# Side-chain substitutions in a minibinder against a Burkholderiales porin

The site on this Burkholderiales porin posed a problem of mixed chemistry. Its strands and a neighbouring helical segment presented aromatic and aliphatic side chains interspersed with polar and charged ones, which are costly to bury without a partner. Structures and outcomes alike were computed, so every binding effect here is a prediction.

Target sequence: MREAIYKANVATLLGLFASGYGVAYADEFTGQYLATANLSTQTRLEPSLNNRVTANYAPSWMKGNFDFRIEQYTENSYHGVDNAMVRERKLEEQINYNYPLTEKIYATVGILHHNNFTFTDNYYWGVAGLVWNGDILPDTNLTSGVLAEKRNAGGRVFYDFSATLERRFLRKYGAFAAAHIYENLGESDITPTHKREFEVGVNYYPNKRYFAGISYFYHQQVGDPTDRFSMVKLKLGLNF

Starting 79-residue binder: GKTARQLAEEILAEAERRLAEHAASSDKSLSGQFRGLSAGFYAIIAKGVLKNIDTEPVDWDTPEEIPMLEPLKSALLQQ

Co-folded model of the target and the binder:
Amino acid sequence: MREAIYKANVATLLGLFASGYGVAYADEFTGQYLATANLSTQTRLEPSLNNRVTANYAPSWMKGNFDFRIEQYTENSYHGVDNAMVRERKLEEQINYNYPLTEKIYATVGILHHNNFTFTDNYYWGVAGLVWNGDILPDTNLTSGVLAEKRNAGGRVFYDFSATLERRFLRKYGAFAAAHIYENLGESDITPTHKREFEVGVNYYPNKRYFAGISYFYHQQVGDPTDRFSMVKLKLGLNF
Amino acid sequence: GKTARQLAEEILAEAERRLAEHAASSDKSLSGQFRGLSAGFYAIIAKGVLKNIDTEPVDWDTPEEIPMLEPLKSALLQQ
């Protein structure tokens, strides 16, 4: 019965899409485009680029809502006997369903598809967890979450613990600090993932449609001193 | 060059074509179902942009929206 209910729910959503069901006037839809140039302090010769489109769709006939993320980006990696840099080109597509449990807590479940065009490699992640969002001061917001993530074929369950604090000031500025802590369950992988990522930055919002930002990003793989780096990120955003 | 409206209409047309393709498919695998769902959300984004163009101030229709839709179209065509 539970399997039939899940299959019926997916078939219903696909049927609505196929019948031309669209964004109705009463539906809520917001989106953002974000272009980011990443200037690595360790490898300053070549910047990397991210193009991200995110959207939230809240159909009036559902209690929950959907997040969709499409991100094209590059990453620099080092290969071969001469340690040559290769610029990998990647695409991520993620769909999450969010269901409110309280006014500040929602459950989320989703699927992420990762495609690496440079090495012709792709895989899926299942994602599930809880997110808390709320104002802790009148102009200060905290978003925090715990997500479990797993590839579709073998591999580990990762936990992603995250927090983002943002404070608006002087009407048009927002300062933020964000952290991610990624942990594996204790599997016997030869290279376990224990990542820490931190970011601090300031955004400028001249109007409701555009923003620009600058941030400092730090990454480390715990236990691997060669996998530590920082970046300056230059951001241009468009809300739609 | 193309306007934001023209690009959103192209994205919508391609997404609807892929939805029809997946509606006719018997592929129930994870990848088959994800292709259908993702095509649906590309269509929803395109419809959302078109709704915003129709209901928001005129500046929403400017050529500056093209940079946001080109990566979306590129991603859709690369599937």

The binder met the porin mainly through its helices 2 and 3. Each mutant was made from, and compared with, the parent sequence, meaning the best design up to that point. Only improvements were carried forward.

## Met68→Glu/Ser74→Gln

Judged against the parent sequence, the Met68→Glu/Ser74→Gln mutant's predicted hold was far looser. On helix 3, Met68 had rested against target Tyr33, Leu238 and Phe240, while Ser74 had hydrogen-bonded to target Gln72. Neither replacement kept a stable contact, and the binder docked differently. A carboxylate probably suited that hydrophobic patch poorly, though the substitutions were not tested separately.

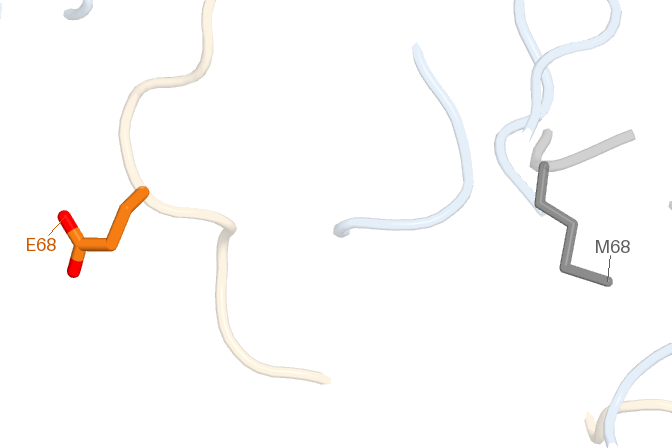
Met68→Glu, with the old binder overlaid on the new pose, the old side chain gray and the new orange; target residues, elsewhere blue, are too distant to draw. Dashes in these pictures mark polar contacts in a single prediction; the text counts only contacts that most of the models share.

## Leu30→Tyr

With Leu30→Tyr engineered in, the target was predicted to find the binder a far looser partner. Leu30, on helix 2, had touched target Tyr124 and Asn152. The mutant could not be placed reliably, so crowding by the larger ring is only a possible explanation.

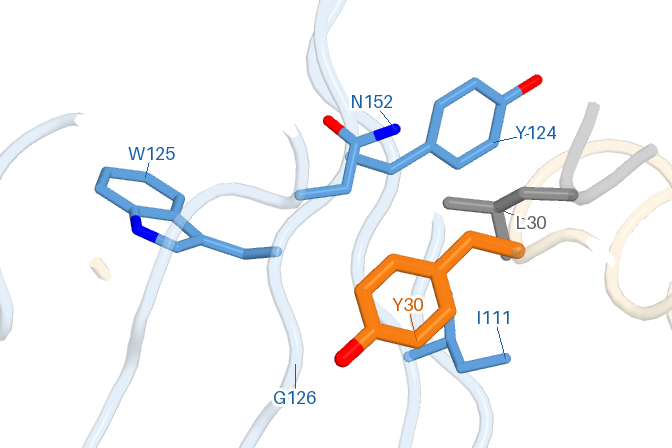
Leu30→Tyr with target Ile111, Tyr124, Trp125 and Asn152.

## Asn52→Lys

Once Asn52→Lys was introduced, the binder was expected to bind more tightly, and the substitution was kept. Asn52, on helix 2, had only grazed target Phe29 and Phe240. Lysine lay against Phe240, probably because its longer hydrocarbon stem could reach the ring. Elsewhere, binder Gln78 gained a hydrogen bond to target Gln72.

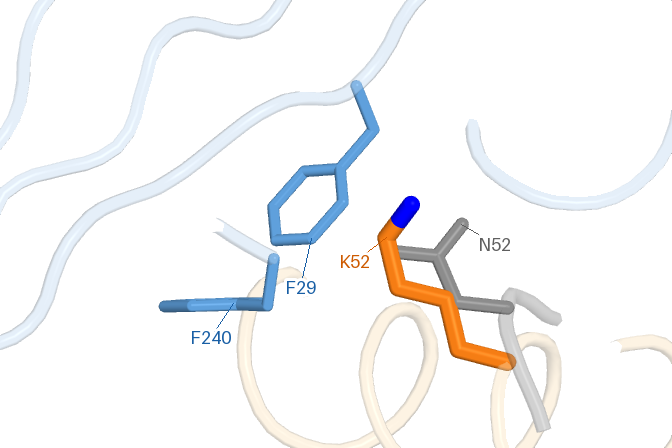
Asn52→Lys with target Phe29 and Phe240.

## Phe41→Gln

Relative to the parent sequence, the Phe41→Gln mutant's modelled grip was far weaker. Phe41, in the middle of helix 2, had nestled against target Phe66, Phe68 and Ile95. No dependable pose emerged with glutamine, whose polar amide presumably matched these oily neighbours badly.

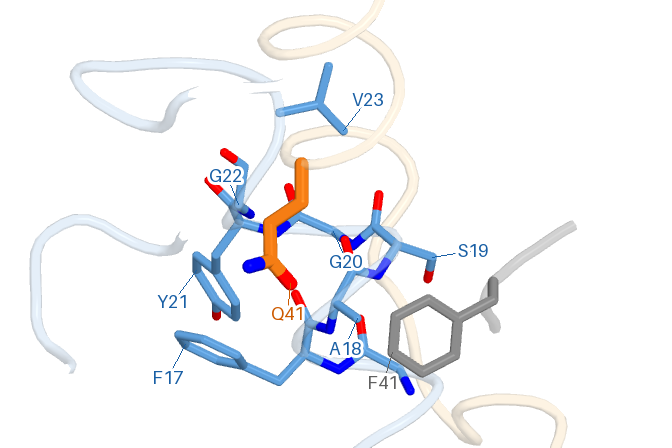
Phe41→Gln, overlaid on the earlier pose, with target Leu16 through Val23.

## Ala43→Asp

Building in Ala43→Asp gave the target a much looser predicted partner. Ala43, on helix 2, had made no lasting target contact and the mutant had no reliable pose, so contacts did not explain the loss. Aspartate's charge and low helix propensity may have unsettled the binder itself.

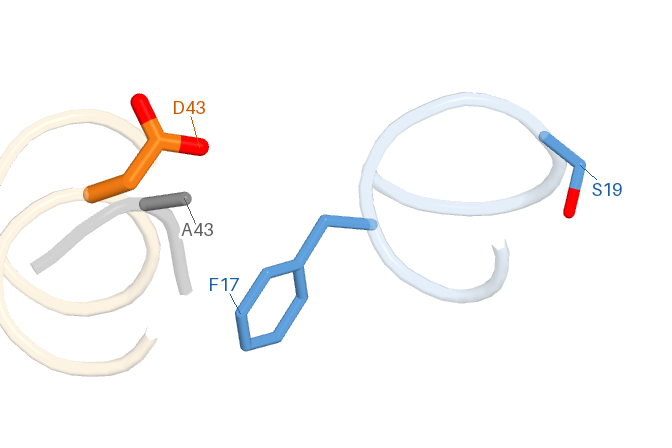
Ala43→Asp with target Phe17 and Ser19.

## Phe41→Met

With Phe41→Met in place, computed binding tightened, and this mutant became the parent sequence. Methionine kept target Phe68 and Ile95, gave up Phe66, and reached Ile70 and Glu93. Given the glutamine result, the position appeared to need a nonpolar side chain, with a flexible thioether perhaps fitting better than a rigid ring.

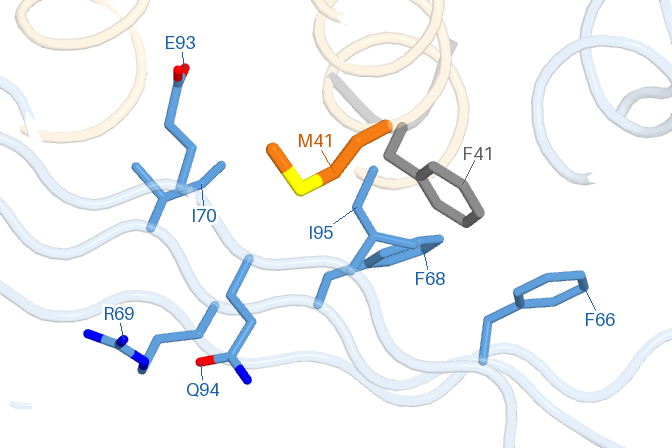
Phe41→Met with target Phe66, Phe68, Ile70, Glu93 and Ile95.

## Ile45→Val

Against the parent sequence, the Ile45→Val mutant's predicted hold was neither firmer nor looser. The shorter helix 2 side chain lost target Ala55 but still met Phe29 and Phe68, suggesting that contact with those rings sufficed.

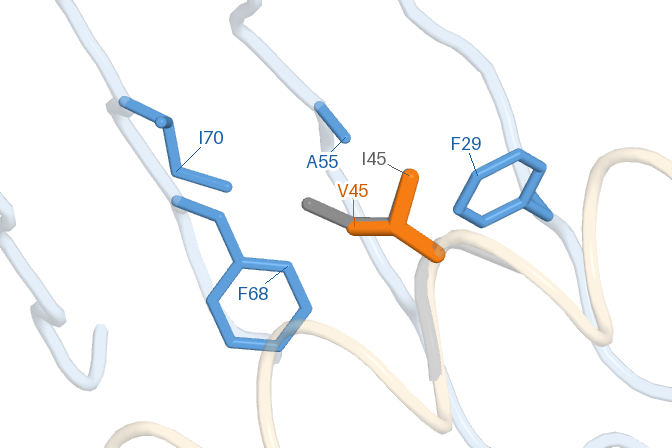
Ile45→Val with target Phe29, Ala55, Phe68 and Ile70.

## Lys52→Arg

Given Lys52→Arg, the target was expected to find the binder an essentially unchanged partner. In the current parent sequence, lysine lay against target Phe29 and Phe240 and hydrogen-bonded to the Phe29 backbone. Arginine bonded to both backbones instead, apparently an even trade of packing for polar contact.

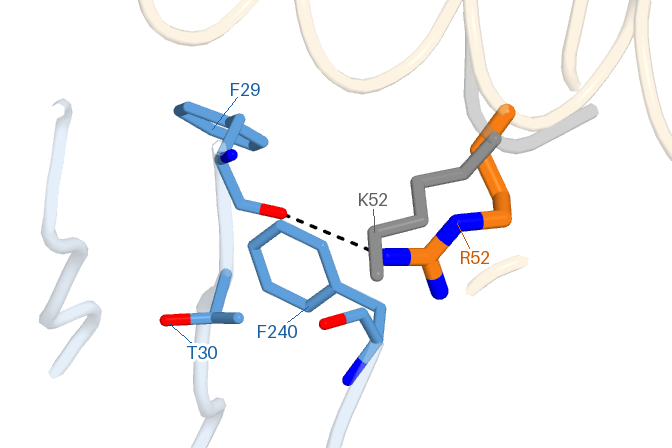
Lys52→Arg with target Phe29, Thr30 and Phe240.

## Lys51→Phe

After Lys51→Phe, the binder was predicted to bind much as before. Lys51, on helix 2, had hydrogen-bonded to the target's loop backbone at Ala24, Tyr25 and Asp27. Phenylalanine lost those bonds but leaned on target Val23, Ala24 and Tyr25, which may have compensated.

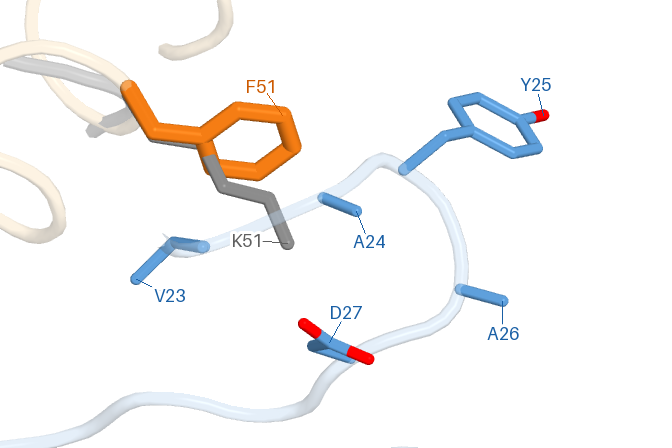
Lys51→Phe with target Val23 through Asp27.

## Phe34→Trp/Pro71→Phe

Compared with the parent sequence, the Phe34→Trp/Pro71→Phe mutant's computed hold was firmer, and both substitutions were carried forward. On helix 2, Trp34 retained target Glu93, Ile111, His113 and Tyr124 and added Gln94 and Ile95. On helix 3, Pro71 had touched target Tyr33 and Asn51, whereas Phe71 spread over target Asn51, Arg52, Val53, Ile70, Glu71 and Gln72.

The larger rings plausibly covered the strands more fully, outweighing hydrogen bonds lost by binder Ser38 and Ser74. Neither substitution could be credited alone.

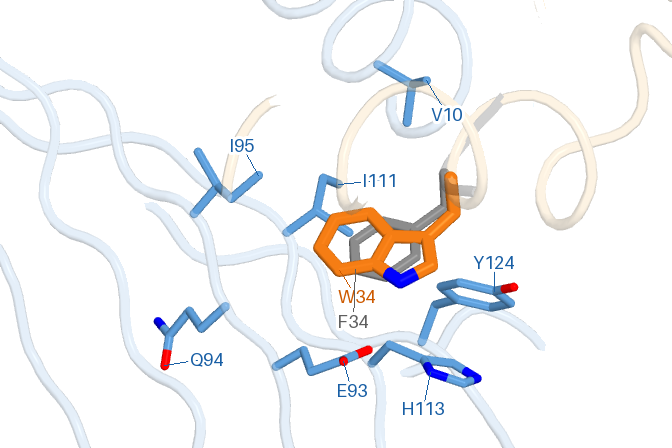
Phe34→Trp with target Glu93, Gln94, Ile95, Ile111, His113 and Tyr124.

## Leu72→Val

Engineering in Leu72→Val left the target with about as tight a predicted partner. This helix 3 position kept target Val53 but no longer reached Ile70, perhaps a cheap loss because binder Met41, Tyr42 and Phe71 also covered that residue.

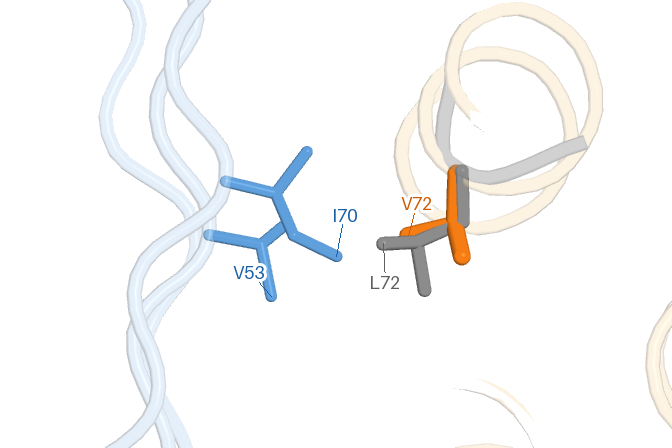
Leu72→Val with target Val53 and Ile70.

## Gln33→Leu/Val58→Glu

Once Gln33→Leu/Val58→Glu was introduced, modelled binding stayed about level. Gln33, on helix 2, had contacted target Val10 and Leu14, while leucine merely brushed Val10. In the binder's loop, Val58 had touched target Arg209, but glutamate formed no lasting contact despite its complementary charge.

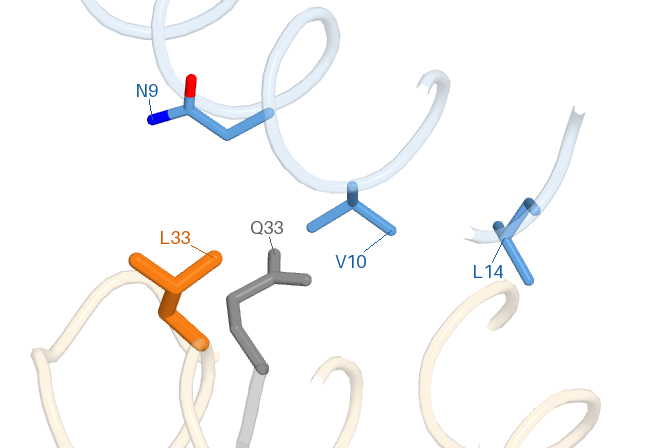
Gln33→Leu with target Asn9, Val10 and Leu14.

## Lys52→Gly/Leu72→His

Beside the parent sequence, the Lys52→Gly/Leu72→His mutant had a far weaker predicted hold. Glycine gave up target Phe29 and Phe240, while histidine left target Val53 and Ile70 for Tyr106 in a different pose. Removing the long lysine, putting a polar ring on a nonpolar patch, or both may have displaced the binder.

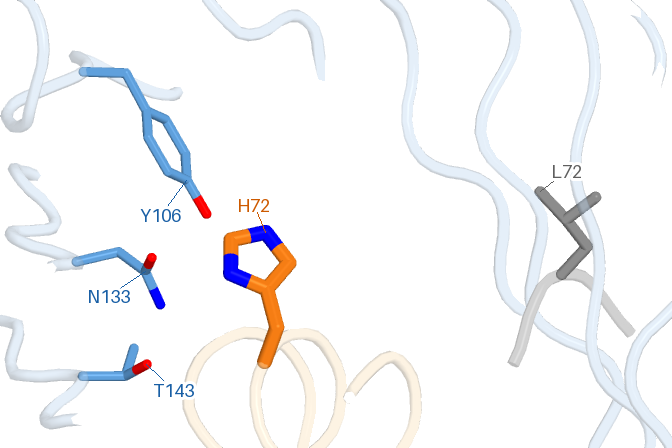
Leu72→His, with the old binder overlaid on the new pose, beside target Tyr106, Asn133 and Thr143.

## Glu64→Gln

With Glu64→Gln built in, the target was expected to find an equivalent partner. Both side chains rested on target Tyr210 from helix 3, so this contact seemed not to depend on charge.

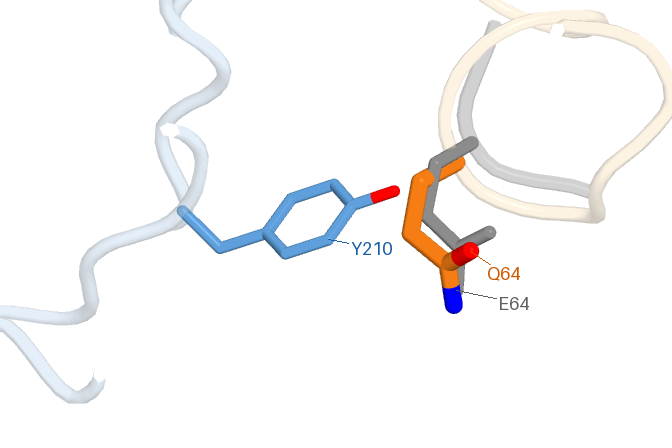
Glu64→Gln with target Tyr210.

## Gln79→Lys

Carrying Gln79→Lys, the binder was computed to bind roughly as before. Its last residue exchanged a hydrogen bond to target Glu93 for a salt bridge, while binder Gln78 lost its bond to target Arg89. These effects may have cancelled.

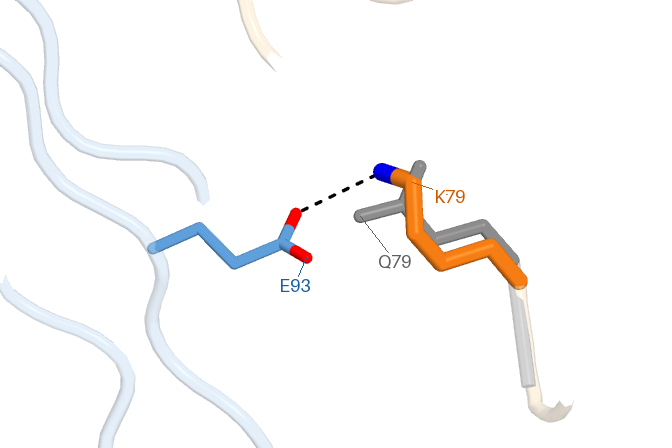
Gln79→Lys with target Glu93.

## Gly48→Arg/Glu65→Met

Judged against the parent sequence, the Gly48→Arg/Glu65→Met mutant's predicted grip was about equal. On helix 2, arginine settled against target Phe29, which glycine had scarcely reached. On helix 3, methionine lost glutamate's salt bridge to target Arg209 and hydrogen bond to Tyr210, but kept target Leu238 and added Phe240. New packing possibly offset the lost polar bonds.

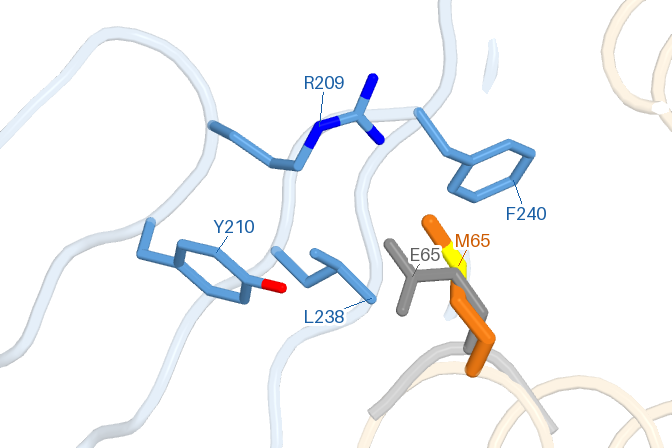
Glu65→Met with target Arg209, Tyr210, Leu238 and Phe240.

## Gln33→Leu/Ile44→Ala

Introducing Gln33→Leu/Ile44→Ala offered the target a partner of similar predicted strength. On helix 2, Leu33 made no persistent contact, and Ala44 kept target Phe68 while losing Phe17 and Tyr57. Binder Leu37 also released target Leu13, Leu14 and Phe17, hinting that the target's helical segment contributed little.

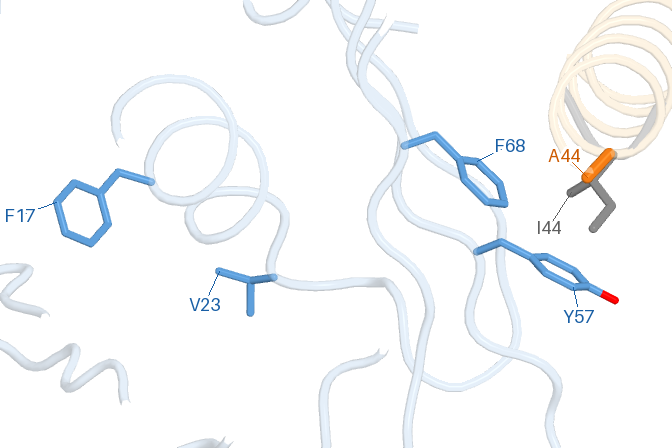
Ile44→Ala with target Phe17, Val23, Tyr57 and Phe68.

## Glu65→Ser

After Glu65→Ser, the binder was expected to bind about as before. Serine replaced the salt bridge to target Arg209 with a hydrogen bond and lost target Tyr210 and Leu238. As with methionine, the charge at this position appeared dispensable.

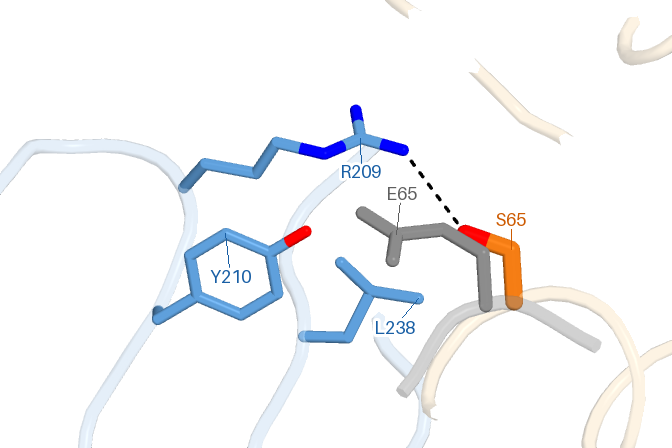
Glu65→Ser with target Arg209, Tyr210 and Leu238.

## Asn52→Lys/Phe41→Met/Phe34→Trp/Pro71→Phe

The best design combined these substitutions. It was predicted to bind far better than the starting binder, with a confidently modelled interface.

Final sequence: GKTARQLAEEILAEAERRLAEHAASSDKSLSGQWRGLSAGMYAIIAKGVLKKIDTEPVDWDTPEEIPMLEFLKSALLQQ

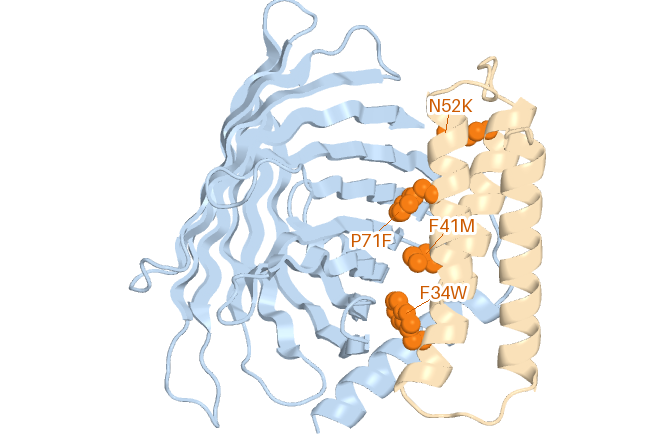
The final complex, with the target pale blue, the binder pale orange and side chains that differ from the start as orange spheres.

## What the predictions favored

The predictions favored broad nonpolar coverage of the porin's strands. Binder position 41 did best with methionine against target Phe68, Ile70 and Ile95. Large aromatics at binder positions 34 and 71 helped as a pair. Position 52 preferred a long lysine or arginine reaching target Phe29 and Phe240.

Valine sufficed at binder positions 45 and 72, and the substitutions tried at 33, 44, 48, 51, 58, 64, 65 and 79 made little predicted difference, even where a salt bridge was made or broken.

The models argued against tyrosine in place of binder Leu30, glutamine at 41 and aspartate at 43. They also disfavored Met68→Glu/Ser74→Gln and Lys52→Gly/Leu72→His, so the cautious reading was to keep binder positions 68 and 72 hydrophobic.